The starting design was an antibody Fv, made of a heavy and a light variable domain, modelled against a TonB C-terminal domain-containing protein from a Flavobacteriales bacterium. All structures and binding effects described here were computed, and none was measured.

Target sequence: MNKLIITLFLIVPLVGLSQSSEELKFDELFTQLDTMPTYVDGEEALLQFFNENSSMKFIKKKKYGSLVSINFIVSKEGKVYEPKVLVSTTKEKGEEVKRLILLTHWEPGIRKGKKVNVSHNLVVNVE

Starting design: VH: QVQLVQSGAEVKKPGASVKVSCKASGYRFTDYAMHWVRQAPGQGLEWIGKIGIVVGLKHFNQKFEDRATLTVDRSTSTVYMELSSLRSEDTAVYYCAKNDYKKRTYWGQGTTVTVSS VL: DIQMTQSPSSLSASVGDRVTITCRTSGNDDDYFAWYQQKPGKAPKLLIYNADKLEDAVPSRFSGSGSGTDYTLTISSLQPEDFATYYCQHGDKYSWTFGGGTKVEIK

This is the structural model for those sequences.
Amino acid sequence: MNKLIITLFLIVPLVGLSQSSEELKFDELFTQLDTMPTYVDGEEALLQFFNENSSMKFIKKKKYGSLVSINFIVSKEGKVYEPKVLVSTTKEKGEEVKRLILLTHWEPGIRKGKKVNVSHNLVVNVE
Amino acid sequence: QVQLVQSGAEVKKPGASVKVSCKASGYRFTDYAMHWVRQAPGQGLEWIGKIGIVVGLKHFNQKFEDRATLTVDRSTSTVYMELSSLRSEDTAVYYCAKNDYKKRTYWGQGTTVTVSS
Amino acid sequence: DIQMTQSPSSLSASVGDRVTITCRTSGNDDDYFAWYQQKPGKAPKLLIYNADKLEDAVPSRFSGSGSGTDYTLTISSLQPEDFATYYCQHGDKYSWTFGGGTKVEIK
Repeated sequence: MNKLIITLFLIVPLVGLSQSSEELKFDELFTQLDTMPTYVDGEEALLQFFNENSSMKFIKKKKYGSLVSINFIVSKEGKVYEPKVLVSTTKEKGEEVKRLILLTHWEPGIRKGKKVNVSHNLVVNVE
Repeated sequence: QVQLVQSGAEVKKPGASVKVSCKASGYRFTDYAMHWVRQAPGQGLEWIGKIGIVVGLKHFNQKFEDRATLTVDRSTSTVYMELSSLRSEDTAVYYCAKNDYKKRTYWGQGTTVTVSS
Repeated sequence: DIQMTQSPSSLSASVGDRVTITCRTSGNDDDYFAWYQQKPGKAPKLLIYNADKLEDAVPSRFSGSGSGTDYTLTISSLQPEDFATYYCQHGDKYSWTFGGGTKVEIK
């Protein structure tokens, strides 16, 4: 009688629950990454992308009132999600940076050899 | 390595249009605008305009704004420049060109357009 | 619009001479500036980018200097293969502007 209960436990193959892979979203903040998300060719290429796709002028050197700070998620596929303006001198500058960041594609963050969803911060200067 | 390969030479009559293609390779096509420049025989370099790839943002030399059309086919990494209402003065070599993030410039091989009666 | 004045429009010099070509622009310090060499029937060849950066494979006798409104291309010792037309270029986020060119003829 007691052995049948044990056998039933072993016959329920919970190992087969590979599952819908758990998507790590912005709720899982990683404090330990092997590699942070990067933009191909770096910040100068990102600046050029912004200037080529915006009527606003993006500059390398900070000027009075130019700073916009933004947080967003870089997915394991390299797409941008959930942009949030942290600092901006005007609403219009902040909204433009939000629009532009959603048009970008990134190299994703790496944790233990795997691509992961990561929160990322960016500071840009808008004239 | 960056390559900009342009379509072949064109001969046109006055009043026609010409469409020159520029196929890009060797870089992230969406990050950089494409510029168009021409040079008439014995003359200097003259900028026509530019197009940003993702949203199609355009800027033109005022001289060409009413006759030049810039378009992009992202699926083939190709930019097109169309010049309408051609005149003999539009006879020139037409170049596509781009900057990279270090402000180095790359040029296509040029496309000769001849406008004659 | 950006104004650009390139000087001289032409010059003749001997092999070994120091040659100086100038451009004055109405542009700003944040703007792009370059120098090109062009031989007949060829596309322009980049010599100097970002005002003073020598393009790879360009001989070290070529140099660029300047900022703001005044820019200079120098050939420290002219060689026979330097017979060409030289152009300056200004660029910003909106447009490119070329100088009128300097034709260098070797005596």

Residues are numbered sequentially along each chain, without an antibody numbering scheme. The Fv sat across a helical stretch of the target, from Glu44 to Asn53, and reached the loops on either side. In CDR-H1, heavy Arg28 lay against target Tyr39, Val40 and His105 and hydrogen-bonded to the His105 backbone. Heavy Asp31 touched and hydrogen-bonded to target Tyr39, heavy Tyr32 bonded to target Asp41 while resting on Gln48, and heavy Ala33 met target Glu52.

In CDR-H2, heavy Lys50 formed a salt bridge with target Glu52, and heavy Val54 leaned on target Phe49 and Leu103. Heavy Val55 and Leu57 gathered around target Asn53. Heavy Tyr101, in CDR-H3, covered target Asp41, Glu44 and Ala45. The light chain contributed Lys93, in CDR-L3, which bonded to the target backbone where the helix gave way to a loop.

The first variant, heavy Thr30Ile, ranked about level with the starting design. Threonine at this CDR-H1 position only grazed target Phe49 and Asn53, and isoleucine did the same. The side chain seemed too peripheral for a change from polar to hydrophobic to matter. The starting design remained the template, meaning the best design so far and the one on which the next variant was built.

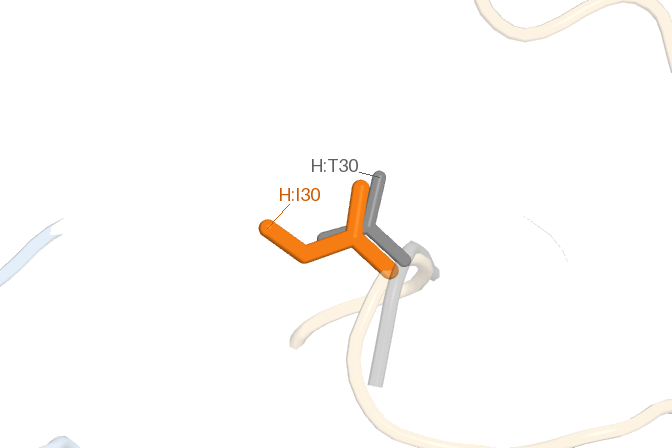
Heavy Thr30Ile is shown with the old side chain in gray and the new one in orange; target residues are blue in the close-ups, but none is near enough to appear here. In every panel, a dashed line is a polar contact in that particular model; a bond that most other predictions lack is treated as absent in the text.

Heavy Val55Ser was predicted to bind more tightly. Valine in CDR-H2 had rested against target Asn53 and bonded to it through the binder's backbone. Serine preserved that arrangement and added a hydrogen bond from its own side chain, and a hydroxyl is plausibly a better partner for an asparagine amide than a methyl group is. Elsewhere, the backbone of heavy Ala33 gained a hydrogen bond to target Glu52, while heavy Lys50 lost its salt bridge to that residue and heavy Asp31 stopped packing against target Tyr39. This variant became the template.

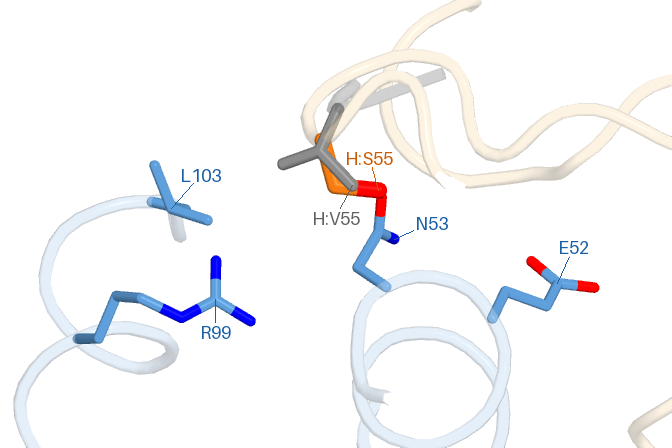
Heavy Val55Ser is shown with target Glu52, Asn53, Arg99 and Leu103.

With heavy Leu57Arg, the design ranked far worse. Leucine, also in CDR-H2, had lain across target Asn53 and Ser54 at the end of the helix. Arginine lay further along the target loop, on Ser54 and Ser55, and formed no salt bridge or hydrogen bond in return. Giving up compact packing against target Asn53 was the likely cost, and the leucine stayed.

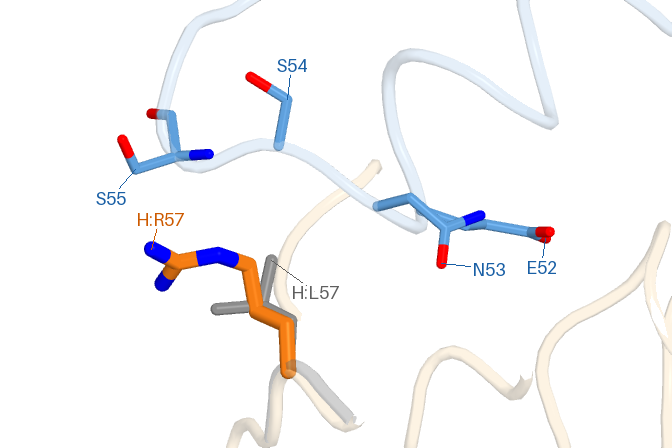
Heavy Leu57Arg is shown with target Glu52, Asn53, Ser54 and Ser55.

The charge reversal heavy Arg28Glu was predicted to bind much more weakly. In the template, arginine reached out from CDR-H1 to target Val40 and His105 and hydrogen-bonded to the His105 backbone. Glutamate kept no consistent contact with the target. It is shorter and cannot donate a hydrogen bond to a backbone carbonyl, which probably explains why this edge of the interface came loose. The substitution was dropped.

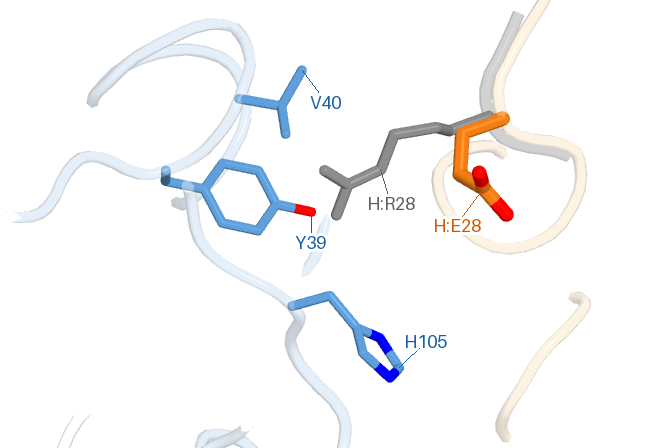
Heavy Arg28Glu is shown with target Tyr39, Val40 and His105.

Light Lys93Arg ranked far worse than the template. Lysine had hydrogen-bonded to the backbone of target Asn51, Ser54 and Met56 while lying against Asn51 and Lys57. Arginine retained the charge and the packing, but its bonds went to the backbone of target Ser54, Ser55 and Met56. The compact ammonium group of lysine may fit the carbonyls at the helix end better than a broad, flat guanidinium does. Even so, this modest shift in contacts did not fully explain so large a drop. Lysine was retained.

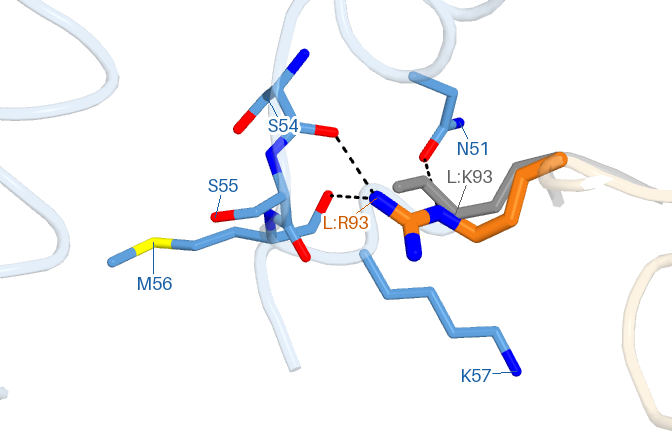
Light Lys93Arg is shown with target Asn51, Ser54, Ser55, Met56 and Lys57.

Much weaker binding was predicted for heavy Leu57Glu. Like arginine before it, glutamate left target Asn53 and settled on Ser54 and Ser55. The salt bridge from heavy Lys50 to target Glu52 returned and the backbone of heavy Val54 bonded to target Asn53, but heavy Ala33 lost its backbone bond to target Glu52. Because opposite charges moved the same way and fared alike, the loss of leucine's nonpolar fit was a better explanation than the sign of the charge. The template was unchanged.

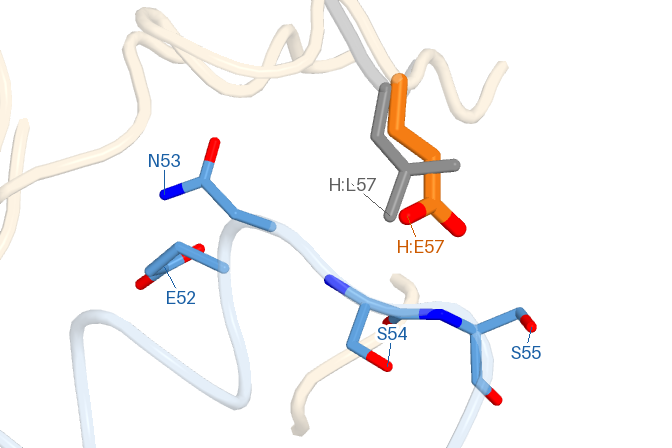
Heavy Leu57Glu is shown with target Glu52, Asn53, Ser54 and Ser55.

Heavy Tyr32Phe, which removed a hydroxyl from CDR-H1, ranked far worse. The ring still rested on target Gln48, but the hydrogen bond to target Asp41 was gone. Heavy Ala33 also lost its backbone bond to target Glu52, and heavy Leu57 came away from target Asn53. The heavy Lys50 salt bridge reappeared, along with new backbone bonds from heavy Val54 to target Asn53 and from heavy Tyr101 to target Gln48, yet these did not compensate. The bond between hydroxyl and carboxylate appeared to help set the position of the whole Fv, and tyrosine was kept.

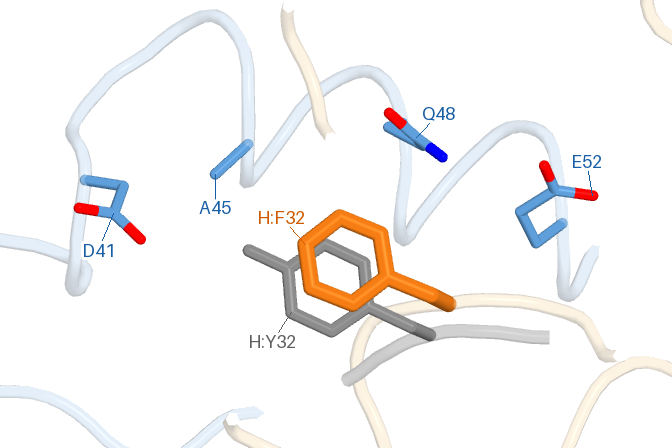
Heavy Tyr32Phe is shown with target Asp41, Ala45, Gln48 and Glu52.

The variant carrying heavy Asp31Trp was predicted to bind far more weakly. Aspartate had hydrogen-bonded to target Tyr39, whereas tryptophan leaned on target Val40. Its CDR-H1 neighbours suffered too: heavy Arg28 lost its bond to the target His105 backbone, and heavy Tyr32 lost its bond to target Asp41. Further away, heavy Leu57 no longer met target Asn53. The bulky indole seemed to find room only by unsettling contacts that earlier variants had suggested were important, and it was not carried forward.

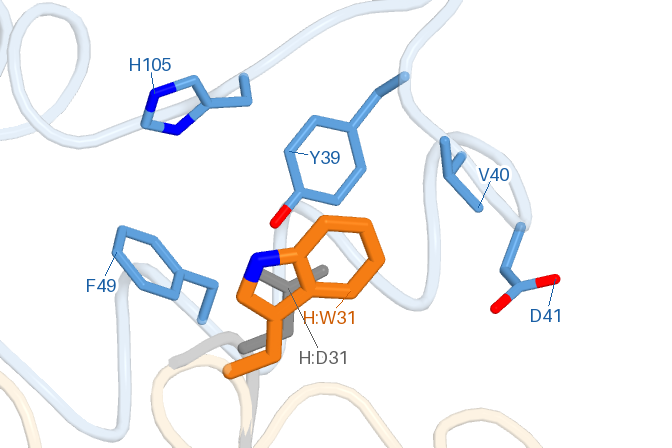
Heavy Asp31Trp is shown with target Tyr39, Val40, Asp41, Phe49 and His105.

Heavy Gly52Ala ranked better. Glycine at this CDR-H2 position had made only glancing contact with target Glu52 and Asn53, and the added methyl group sat against Asn53. It probably filled a small gap, and it may also have made the loop less flexible. The template now carried heavy Gly52Ala + Val55Ser.

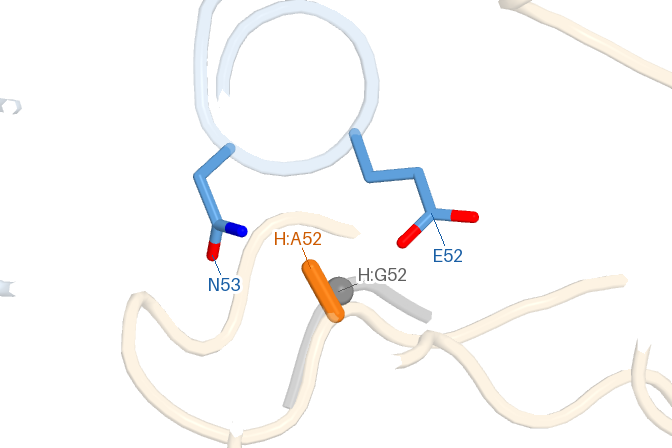
Heavy Gly52Ala is shown with target Glu52 and Asn53.

At the same position, heavy Ala52Ser ranked far worse than the new template. Serine formed a hydrogen bond to the backbone of target Glu52 but gave up alanine's packing against target Asn53. Taken with the glycine result, this suggested that the site favored a small nonpolar group. A hydroxyl has to shed water to enter an interface, and the new bond may not have repaid that cost. Alanine stayed.

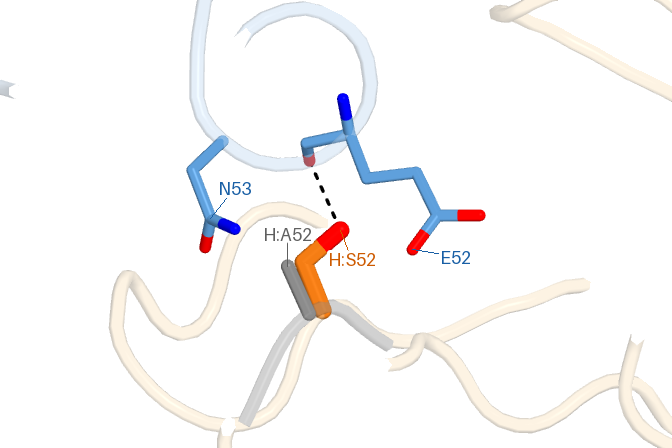
Heavy Ala52Ser is shown with target Glu52 and Asn53.

Predicted binding was essentially unchanged by heavy Asp31Tyr. In this template the aspartate only brushed target Tyr39, Phe49 and Glu52. Tyrosine lay against target Tyr39, Val40 and His105 and bonded to the His105 backbone. Heavy Arg28 in turn gave up its hold on target Val40 and His105 and formed a salt bridge with target Glu107. Unlike tryptophan, tyrosine replaced the backbone bond it displaced and spared the bond made by heavy Tyr32, so gains and losses plausibly cancelled. The template kept its aspartate.

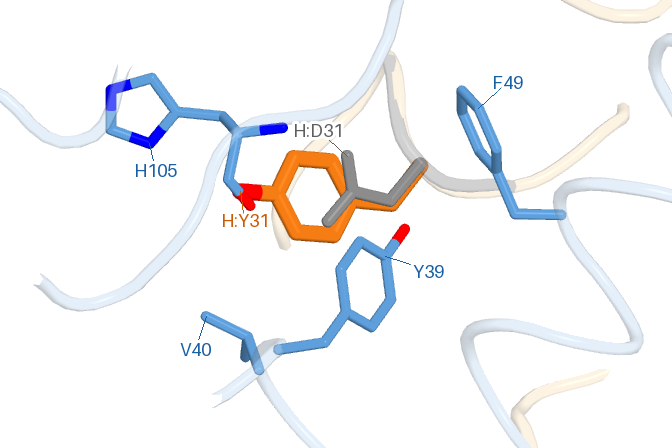
Heavy Asp31Tyr is shown with target Tyr39, Val40, Phe49 and His105.

Heavy Ala33Gly ranked about the same as the template. Removing the methyl group ended this CDR-H1 residue's packing against target Glu52, but its backbone hydrogen bond to Glu52 survived. The position therefore seemed to contribute mainly through its main chain. Alanine remained in place.

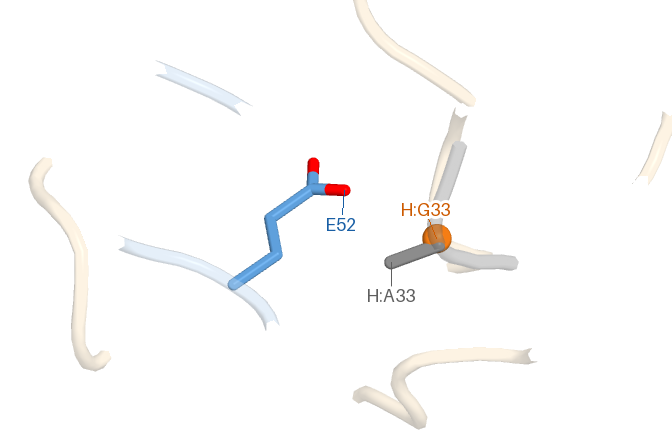
Heavy Ala33Gly is shown with target Glu52.

For heavy Ser55Phe, the prediction was much weaker binding. Phenylalanine kept the backbone bond and the packing with target Asn53 and also reached target Arg99, but it could not supply serine's side-chain hydrogen bond. The extra surface apparently did not make up for that loss, and the ring may have been too large for the site. Serine was retained.

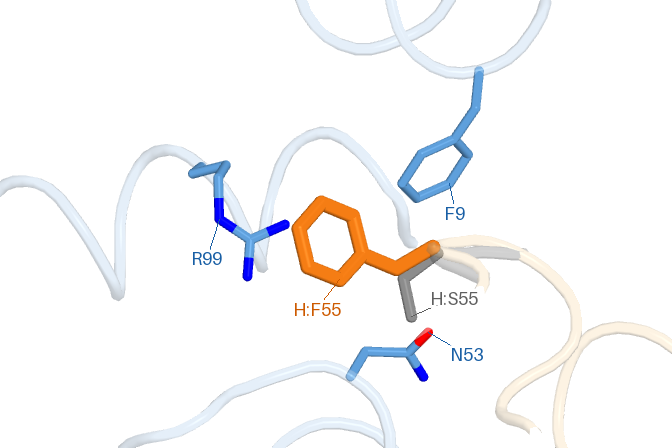
Heavy Ser55Phe is shown with target Phe9, Asn53 and Arg99, with the old binder superimposed on the new pose.

Heavy Ser55Glu ranked far worse. Glutamate formed a salt bridge with target Arg99 and touched target Leu103, but it abandoned all of serine's contacts with target Asn53. Heavy Ala52 lost its packing against that asparagine as well. Valine, phenylalanine and glutamate all lacked the side-chain bond to target Asn53 and all ranked below serine, which pointed to that bond as the useful feature here. The template stood.

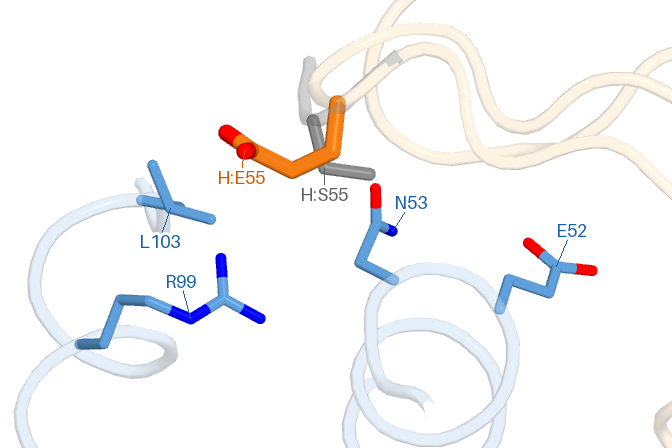
Heavy Ser55Glu is shown with target Glu52, Asn53, Arg99 and Leu103.

In CDR-H3, heavy Tyr101Thr was predicted to bind more weakly. Tyrosine and threonine both lay against target Asp41 and Ala45, so a change of partners did not account for the result. An aromatic ring may simply cover the start of the helix more fully than a short, branched side chain can. Tyrosine stayed.

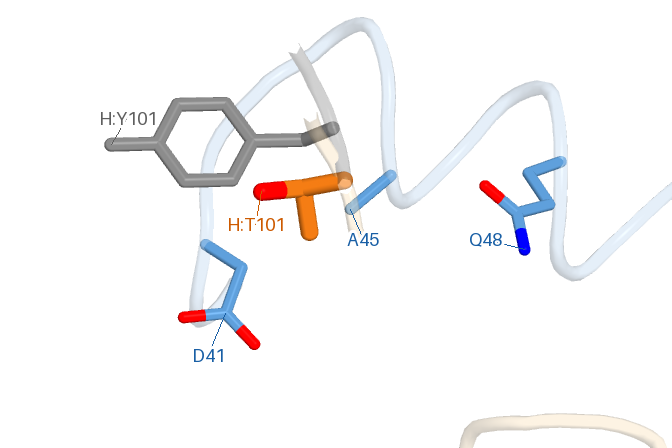
Heavy Tyr101Thr is shown with target Asp41, Ala45 and Gln48.

Heavy Asn99Lys ranked better than the template. Asparagine in CDR-H3 had scarcely reached target Gln48, whereas lysine hydrogen-bonded to it through both backbone and side chain. The longer, flexible donor probably suited the distance to the glutamine amide. Although this face of the target carried several acidic residues, the lysine formed no salt bridge, so hydrogen bonding was the more direct explanation. The substitution was carried forward.

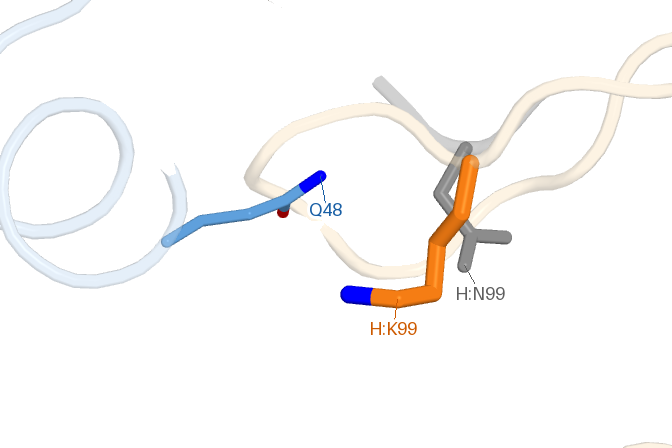
Heavy Asn99Lys is shown with target Gln48.

The best design overall was heavy Gly52Ala + Val55Ser + Asn99Lys, with the light chain unchanged. It ranked far better than the starting design, and its interface was predicted with confidence.

Final design: VH: QVQLVQSGAEVKKPGASVKVSCKASGYRFTDYAMHWVRQAPGQGLEWIGKIAIVSGLKHFNQKFEDRATLTVDRSTSTVYMELSSLRSEDTAVYYCAKKDYKKRTYWGQGTTVTVSS VL: DIQMTQSPSSLSASVGDRVTITCRTSGNDDDYFAWYQQKPGKAPKLLIYNADKLEDAVPSRFSGSGSGTDYTLTISSLQPEDFATYYCQHGDKYSWTFGGGTKVEIK

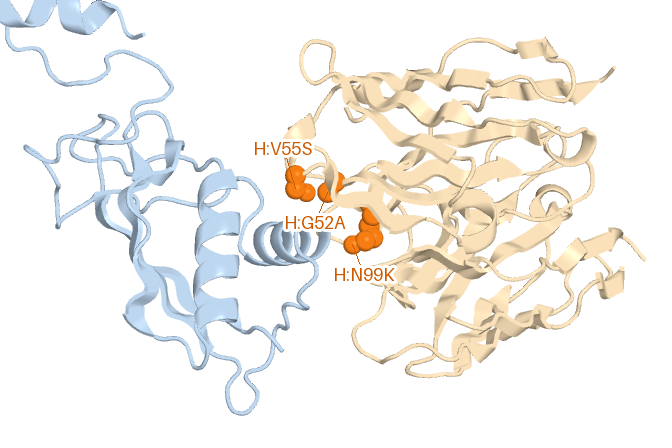
The whole final complex is shown with the target in pale blue, the binder in pale orange and the side chains that differ from the start as orange spheres.

Taken together, the predictions favored a binder that fitted closely around the target helix, especially at Asn53 and Gln48. Target Asn53 was best served by a small nonpolar alanine at heavy 52, a small hydrogen-bonding serine at heavy 55 and a leucine at heavy 57. Target Gln48 favored a long donor, lysine, at heavy 99. Around target Asp41, the preference was for tyrosine with its hydroxyl at heavy 32 and for tyrosine over threonine at heavy 101. At the edges, heavy Arg28 and light Lys93 held the target backbone, and even arginine could not stand in for that lysine. Heavy Val54 remained against target Phe49 and Leu103 but was never varied.

There was some latitude at heavy 30, 31 and 33, which accepted isoleucine, tyrosine and glycine respectively, though without gain. The predictions argued against charge at heavy 57, an acid at heavy 28 or 55, a hydroxyl at heavy 52, phenylalanine at heavy 32 or 55, and tryptophan at heavy 31. Salt bridges to target Glu52 or Arg99 did not rescue variants that disturbed the fit. What the predictions favored was keeping the existing hydrogen bonds to target Asp41 and to the target backbone while adding well-placed contacts to target Asn53 and Gln48.